# Designing an antibody Fv against a COQ10 START domain protein

The target was a coenzyme Q-binding protein COQ10 START domain-containing protein from Nevskiaceae: MRKLDRSALMPFSAAELYALVADVASYPQFLPGCTSADVEQDEQREGERWVQGRVSFKVKGLSDSFATENRMLDGQRIEMRLLEGPFRSLSGVWVFTPLAEQACKVSLSMSVDFASRLVEATLAPWIDRAVGGVIDAFRLRAEQCYKR

The starting binder was an antibody Fv: VH: EVQLQESGPSLVKPSQTLSLTCSVTGDSVSENFWSWIRKFPGNKLEYMGYISDSGSTLYHPSLKSRISITRDTSKNQHYLQLSSVTTEDTATYYCANSLLDYWGEGTLVTVSA VL: DIVLTQSPATLSVTPGDSVSLSCRASQSILKLLHWYQQKSHESPRLLIKYASQLLSGIPSRFSGSGSGTDFTLSINSVETEDFGMYFCQQPYDDLYTFGGGTKLEIK

Here is the predicted structure of the unmutated complex.
């Protein structure tokens, strides 16, 4: 079991940052090794929005994909659980904590249990870098998109 | 279009060392994980082990006293050595990539006096 | 070792029939199960990964289902090119294991 926690303070609203993170299709633009990312389902279930996303990757000769089911709490949080992929388990949560009208703490917590030592040796460093890099990438994209 | 091809002797005597080569084209041996699998008479498949991009190995516990997987990155090849063979090691030997989605053609090795 | 038990050992059918092949794991492997086809004098070909994910280029008449310990490969309307051996394989553990195989043959 590998646990990853990252957070950053950003001079943007929670709604603005949530919108960037919810755009799964953009992930190949900034995740090294990510070859594609797609929304496969987006549905309402009992008043809650559920989104299934798939991320495809190529890391050190391992070409594969994983899919998650995500509970979308607009402007507040995104809760992720593994549907399929080279893991025994994967879960995570994005939390967008408003600090002011144009200030937000963005947090990502993930837990991963890899299927094998081969998969762990290949993917663990990539996931570590991706989690750190994706928060910085969202900060840079927010600066571009919201011109502040 | 990764291609894998096994080569080596088709007949090995008991107690000798079985040595096979996997030649790789369309990918780099130094940047991938590579596996060996064998298929016994009667259609039983056995995963033998792998060599990683860093050169570390993982072997089937029943083989680990007899098996060695190595590589030569300048030749883009990796190798299987299995020492002290018996007739029970008669099988078709395959090399494959880490996901086992690209397999070589396989080579039959018979262990016989 | 995680033991994968395939049944039946042999399945004799006429082209056009629909069939199901079974793989049972000795412990839960979640959805971490792959299916391979091997025709005579050929190497194994991966058909389905993670129990149900059909690989690109594999005909849509192939499908997979199951999780935990019980898994099924289904072929809707068997074609003559489908005859051969079918193996399940688990990547749940460092020691990958294969099922004993099911031979799909013409009746």
């Amino acid at each position: 079991m590998r646990k990853l926690d990252r957070s950053a303070l950003m001079p943007f609203s929670a709604a603005e940052l949530y919108a960037l993170v919810a755009d799964v299709a953009s992930y190949p633009q900034f995740l090294p090794g990510c070859t594609s990312a797609d929304v496969e389902q987006d549905e309402q279930r009992e008043g809650e929005r559920w989104v299934q996303g798939r991320v495809s990757f190529k890391v050190k000769g391992l070409s594969d994909s994983f899919a998650t089911e995500n509970r979308m709490l607009d402007g507040q949080r995104i809760e992720m659980r593994l549907l399929e992929g080279p893991f025994r388990s994967l879960s995570g949560v994005w939390v967008f904590t408003p600090l002011a009208e144009q200030a937000c703490k963005v947090s990502l917590s993930m837990s991963v249990d890899f299927a094998s030592r081969l998969v762990e040796a290949t993917l663990a460093p990539w996931i570590d870098r991706a989690v750190g890099g994706v928060i910085d990438a969202f900060r840079l994209r927010a600066e571009q998109c919201y011109k502040r | 279009e990764v291609q894998l091809q096994e080569s080596g002797p088709s007949l090995v005597k008991p107690s000798q060392t079985l040595s096979l080569t996997c030649s790789v084209t369309g990918d780099s041996v130094s940047e991938n994980f590579w596996s060996w699998i064998r298929k016994f008479p009667g259609n039983k498949l056995e995963y033998m082990g792998y060599i990683s991009d860093s050169g570390s190995t993982l072997y089937h516990p029943s083989l680990k006293s007899r098996i060695s997987i190595t590589r030569d990155t300048s030749k883009n090849q990796h190798y299987l050595q299995l020492s002290s063979v018996t007739t029970e090691d008669t099988a078709t030997y395959y090399c494959a990539n880490s996901l086992l989605d690209y397999w070589g053609e396989g080579t039959l090795v018979t262990v016989s006096a | 070792d995680i033991v994968l038990t395939q049944s039946p050992a042999t399945l004799s059918v006429t082209p056009g029939d629909s069939v199901s092949l079974s793989c049972r794991a000795s412990q839960s492997i979640l959805k971490l199960l792959h299916w391979y086809q091997q025709k005579s004098h050929e190497s194994p070909r991966l058909l389905i990964k993670y129990a149900s994910q059909l690989l690109s280029g594999i005909p849509s008449r192939f499908s997979g289902s199951g999780s935990g310990t019980d898994f099924t490969l289904s072929i809707n309307s068997v074609e003559t090119e489908d005859f051969g051996m079918y193996f399940c394989q688990q990547p749940y553990d460092d020691l990958y294991t294969f099922g004993g195989g099911t031979k799909l043959e013409i009746k």

Heavy-chain residues carry the prefix H:, light-chain residues L:, and target residues none; numbering is sequential along each chain. All structures and binding changes here were computed, and none was checked by experiment.

The site spanned a helix bearing Arg117, Leu118 and Ala121, strands bearing Leu62, Asp64, Glu84 and Arg88, and loops containing Lys60 and Pro86. Each variant was built on and compared with the current lead, initially the starting design.

## 1. L:D94L

L:Asp94 in CDR-L3 packed against Arg117, formed a salt bridge with it and hydrogen-bonded to its backbone. With leucine there, predicted affinity fell sharply. No reliable bound arrangement emerged, so the new contacts were unknown, but leucine can supply neither polar interaction.

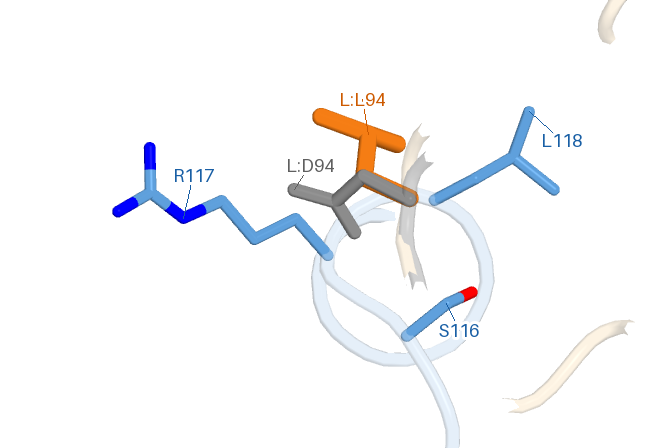
L:D94L beside Ser116, Arg117 and Leu118, with the old side chain gray, the new one orange and target residues blue. Here and below, any dashes link polar atoms that lie close in one sampled model; the text counts only contacts that most of the models share.

## 2. H:L58F

H:Leu58 in CDR-H2 only grazed Arg117. The change was predicted to be neutral, and the lead stayed. Phenylalanine made no consistent target contact, suggesting that extra bulk had little to engage at this edge.

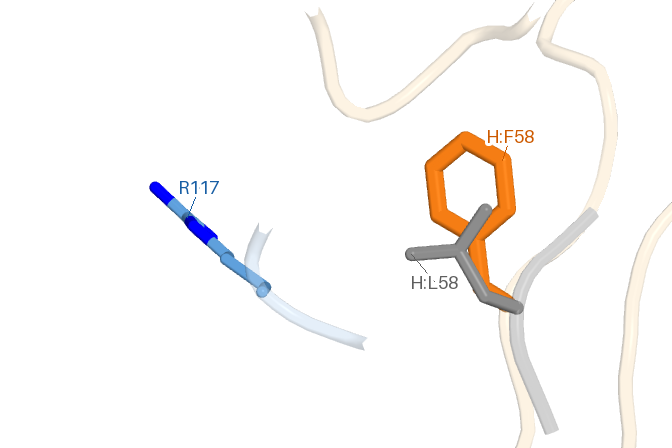
H:L58F near Arg117.

## 3. L:K49N

The framework residue L:Lys49 formed a salt bridge with Asp64. Its replacement was disfavored by the calculation. The shorter, uncharged asparagine hardly reached Asp64, and a new hydrogen bond from L:Gln53 to Arg54 apparently did not make up for the lost charge pair.

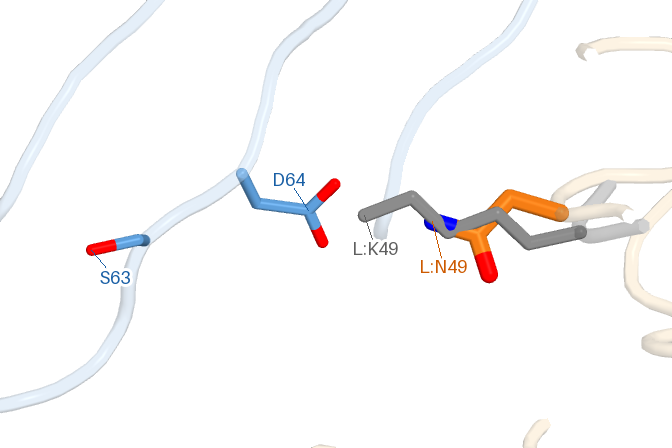
L:K49N near Ser63 and Asp64.

## 4. L:L30D + L:K31R

In CDR-L1, L:Leu30 lay against Arg88 and L:Lys31 formed a salt bridge with Glu84. This variant was predicted to bind worse. The aspartate only brushed Arg88, while the arginine skimmed Leu83 and left Glu84 unpaired. Suitable charges did not guarantee salt bridges, though neither change could be blamed alone.

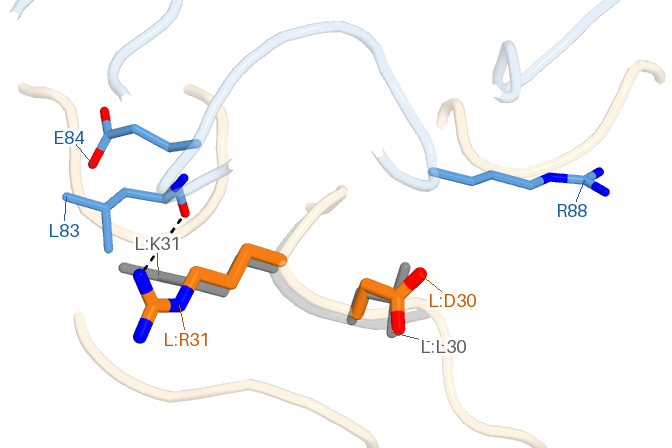
L:L30D + L:K31R with Leu83, Glu84 and Arg88.

## 5. L:L30N

Here L:Leu30, which packed against Arg88, was changed alone. Predicted affinity rose, and the variant became the current lead. Asparagine hydrogen-bonded to the Arg88 backbone, although L:Leu32 lost its contact with Ala115. Satisfying a backbone polar group probably offered more than leucine's packing had.

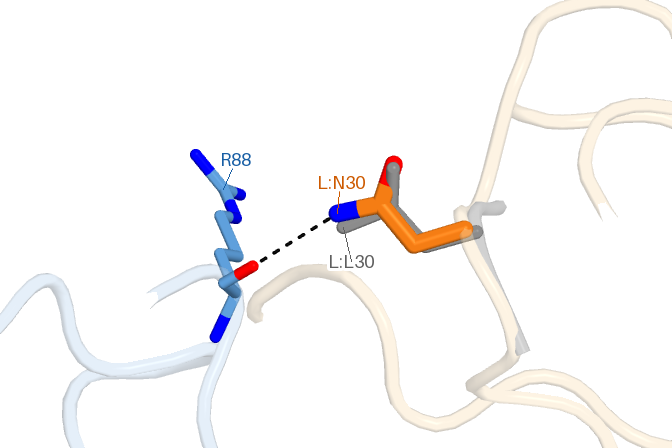
L:L30N beside Arg88.

## 6. L:Y50E

L:Tyr50 in CDR-L2 hydrogen-bonded to Asp64 and rested on Asp64, Gly85 and Pro86. Glutamate was predicted to be strongly deleterious. It still contacted Gly85 and Pro86, and L:Leu32 now reached Pro86 too, but the hydrogen bond was gone. Placing a negative charge beside Asp64 likely added repulsion to that loss.

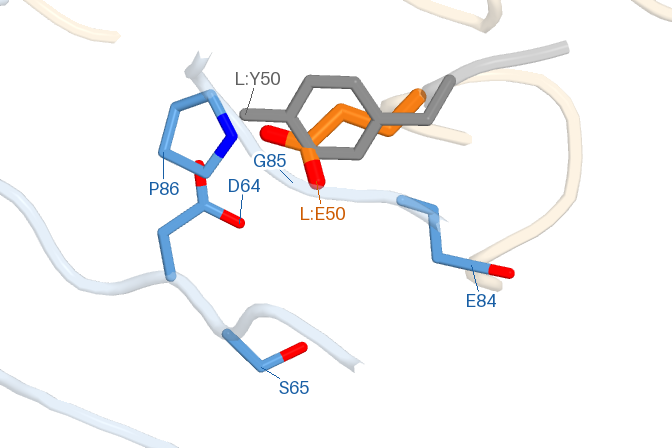
L:Y50E with Asp64, Ser65, Glu84, Gly85 and Pro86.

## 7. H:N32H + H:L100R

H:Asn32 in CDR-H1, initially hydrogen-bonded to the Gly61 backbone, only grazed Lys60 and Gly61 in the current lead. H:Leu100 in CDR-H3 had no consistent target contact. The pair was favored by the calculation, and both changes were carried forward.

Histidine remained marginal at Lys60, while arginine packed against Leu62, as its long aliphatic stem allows. Contacts also formed between H:Leu99 and Thr122, L:Lys31 and Glu84, and L:Leu32 and Pro86. Broader packing may explain the gain, but neither change was tested alone.

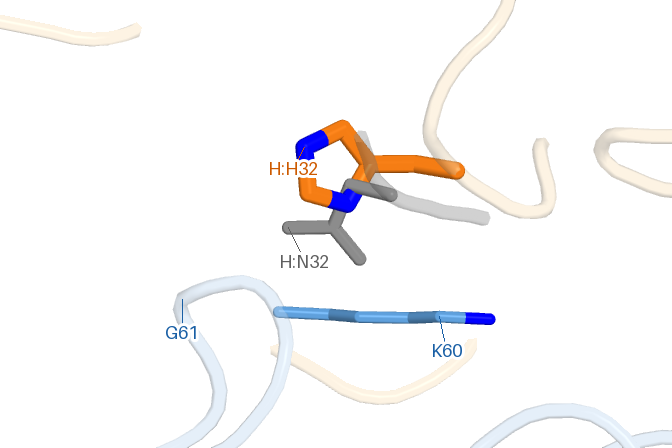
H:N32H near Lys60 and Gly61.

## 8. H:E31S

H:Glu31 in CDR-H1 made no lasting contact with the target. Predicted affinity was lower with serine. It made no such contact either, and L:Tyr96 gained a hydrogen bond to Ser116, so the contacts did not explain the result.

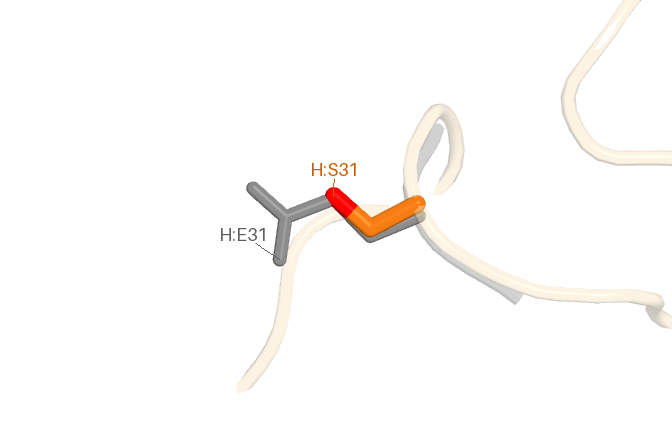
H:E31S, with no target residue close enough to be drawn.

## 9. H:D53L + H:R100V

H:Asp53 in CDR-H2 formed a salt bridge with Lys60, and H:Arg100 lay against Leu62. The variant was predicted to bind much worse. Leucine scarcely met Lys60, valine had no stable contact, and H:Leu99 came away from Leu118 and Thr122. L:Lys31 also lost its packing on Glu84. New contacts from H:His32 to the Lys60 backbone and Gly61 apparently could not offset these losses, which could not be apportioned between the changes.

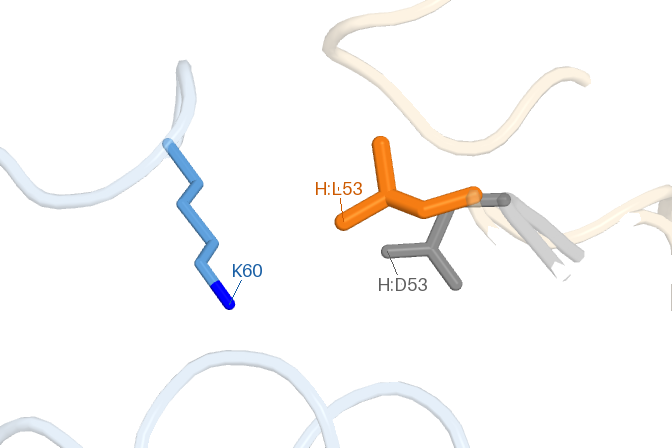
H:D53L beside Lys60.

## 10. H:F33L + H:L58I

H:Phe33 in CDR-H1 covered Leu118 and Ala121 on the helix, while H:Leu58 grazed Arg117. Together the changes were predicted to be deleterious. Isoleucine packed against Arg117 and L:Tyr96 hydrogen-bonded to Ser116, but the new leucine kept only Leu118, and L:Lys31 lost its packing on Glu84. Reduced coverage of the helix was a plausible cause, though not an isolated one.

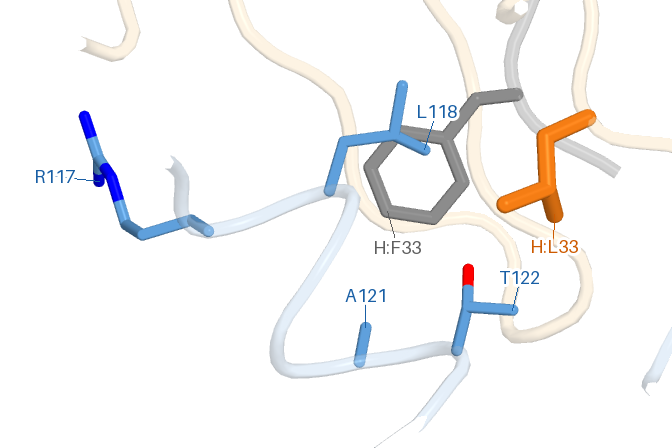
H:F33L with Arg117, Leu118, Ala121 and Thr122.

## 11. L:Y50E

This change was repeated on the newer lead, where L:Tyr50 still hydrogen-bonded to Asp64 and packed against Asp64, Gly85 and Pro86. Predicted affinity again fell steeply. Glutamate once more put like charges together at Asp64. Other contacts shifted, including a new hydrogen bond from L:Lys49 to the Ser63 backbone, but the same result in both backgrounds pointed to a local mismatch.

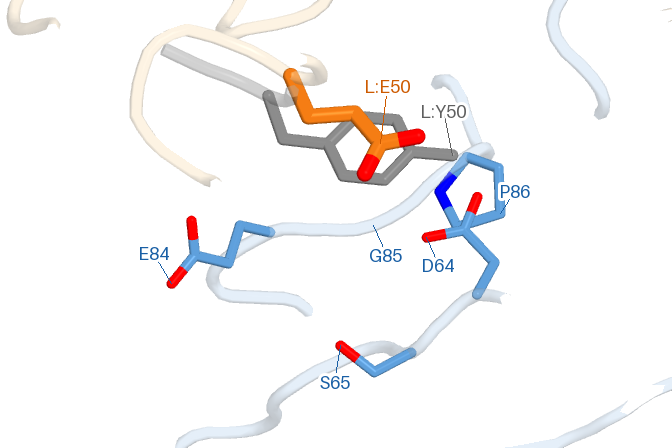
L:Y50E among Asp64, Ser65, Glu84, Gly85 and Pro86.

## 12. H:F33W + L:L32P

H:Phe33 contacted Leu118 and Ala121, and L:Leu32 in CDR-L1 contacted Pro86 and Arg88. The calculation strongly disfavored this combination. It yielded no trustworthy complex to inspect. Tryptophan may have crowded the helix, or proline may have distorted CDR-L1.

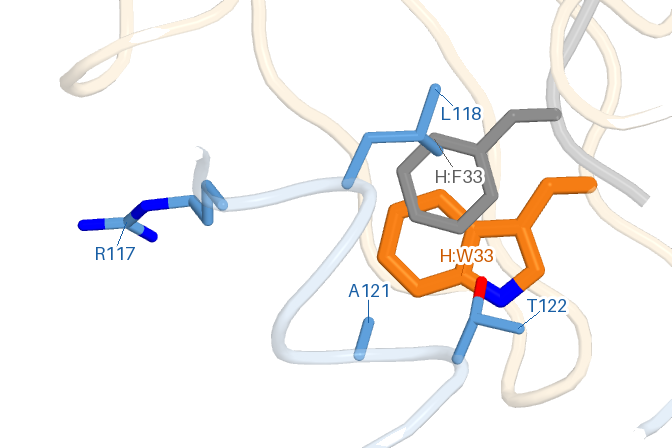
H:F33W with Arg117, Leu118, Ala121 and Thr122.

## 13. L:Q53R

L:Gln53 in CDR-L2 hydrogen-bonded to Ser65. Arginine was predicted to be beneficial, and this variant became the current lead. The new side chain formed a salt bridge with Glu84 and packed against Arg54. L:Tyr50 gained packing on Glu84, while L:Lys31 lost its own but kept its salt bridge. The added charge pair apparently outweighed any repulsion from Arg54.

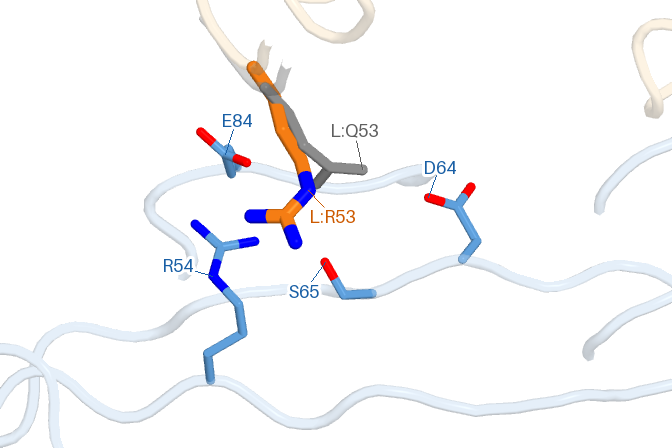
L:Q53R with Arg54, Asp64, Ser65 and Glu84.

## 14. L:D94Y

L:Asp94 now packed against Ser116 as well as Arg117, retaining its salt bridge and backbone hydrogen bond to the latter. With tyrosine, predicted affinity was far lower. Only packing on Arg117 remained. L:Asp93 gained a salt bridge to Arg88, but L:Lys31 lost its bridge to Glu84 and L:Leu32 left Pro86. Together with variant 1, this suggested that packing could not replace the carboxylate.

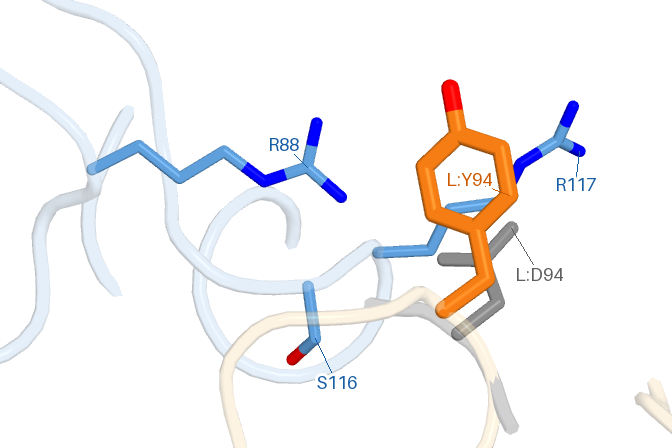
L:D94Y with Arg88, Ser116 and Arg117.

## 15. H:E31Q + L:N30Y

H:Glu31 had no consistent target contact, whereas L:Asn30 hydrogen-bonded to the Arg88 backbone. The variant was predicted to bind worse. Glutamine only brushed Lys60, and tyrosine only brushed Arg88. L:Arg53 gained polar contacts with Asp64 and Ser65, but the L:Lys31 salt bridge disappeared, as did packing by H:Arg100 on Leu62 and L:Leu32 on Pro86. Losing the asparagine's hydrogen bond may have mattered, but so may losing H:Glu31, given variant 8.

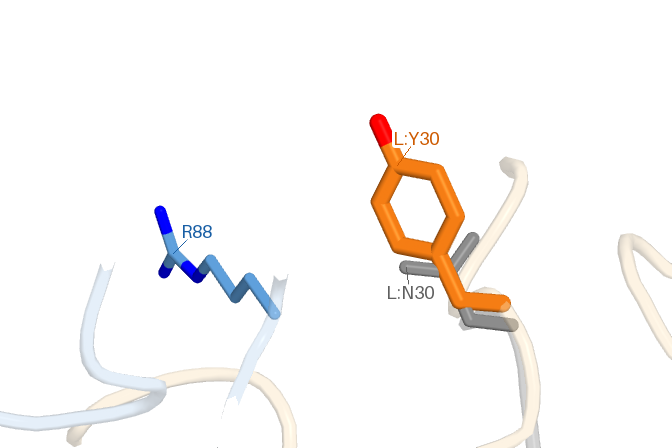
L:N30Y beside Arg88.

## The final design

Variant 13 was the best overall, carrying L:L30N, H:N32H + H:L100R and L:Q53R. Its interface was modelled with confidence, and its predicted affinity was far higher than that of the starting design.

Its sequence was: VH: EVQLQESGPSLVKPSQTLSLTCSVTGDSVSEHFWSWIRKFPGNKLEYMGYISDSGSTLYHPSLKSRISITRDTSKNQHYLQLSSVTTEDTATYYCANSLRDYWGEGTLVTVSA VL: DIVLTQSPATLSVTPGDSVSLSCRASQSINKLLHWYQQKSHESPRLLIKYASRLLSGIPSRFSGSGSGTDFTLSINSVETEDFGMYFCQQPYDDLYTFGGGTKLEIK

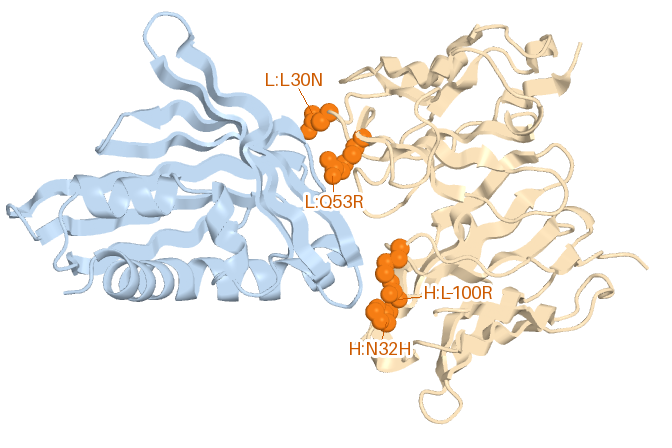
The whole final complex, with the target pale blue, the binder pale orange and side chains that differ from the start shown as orange spheres.

## What this target wants from a binder

The predictions favored complementary charges: aspartate at L:94 for Arg117, lysine at L:49 for Asp64, and arginine at L:53 for Glu84. They also favored tyrosine at L:50, to hydrogen-bond with Asp64 and cover Gly85 and Pro86, and a small amide at L:30 for the Arg88 backbone.

Support was less direct for residues changed only in pairs: L:Lys31 and H:Asp53 in salt bridges to Glu84 and Lys60, H:Phe33 on Leu118 and Ala121, L:Leu32 on Pro86 and Arg88, and H:Arg100 on Leu62, introduced with H:His32. H:Tyr50, H:Ser98 and H:Leu99 around Leu118, and L:Tyr92 at Arg88, completed the modelled interface but were never varied.

The calculations argued against an acid at L:50, a bulky uncharged residue at L:94, and giving up the charge at L:49. They also favored keeping H:Glu31, a reminder that a residue without direct contacts is not necessarily free to change.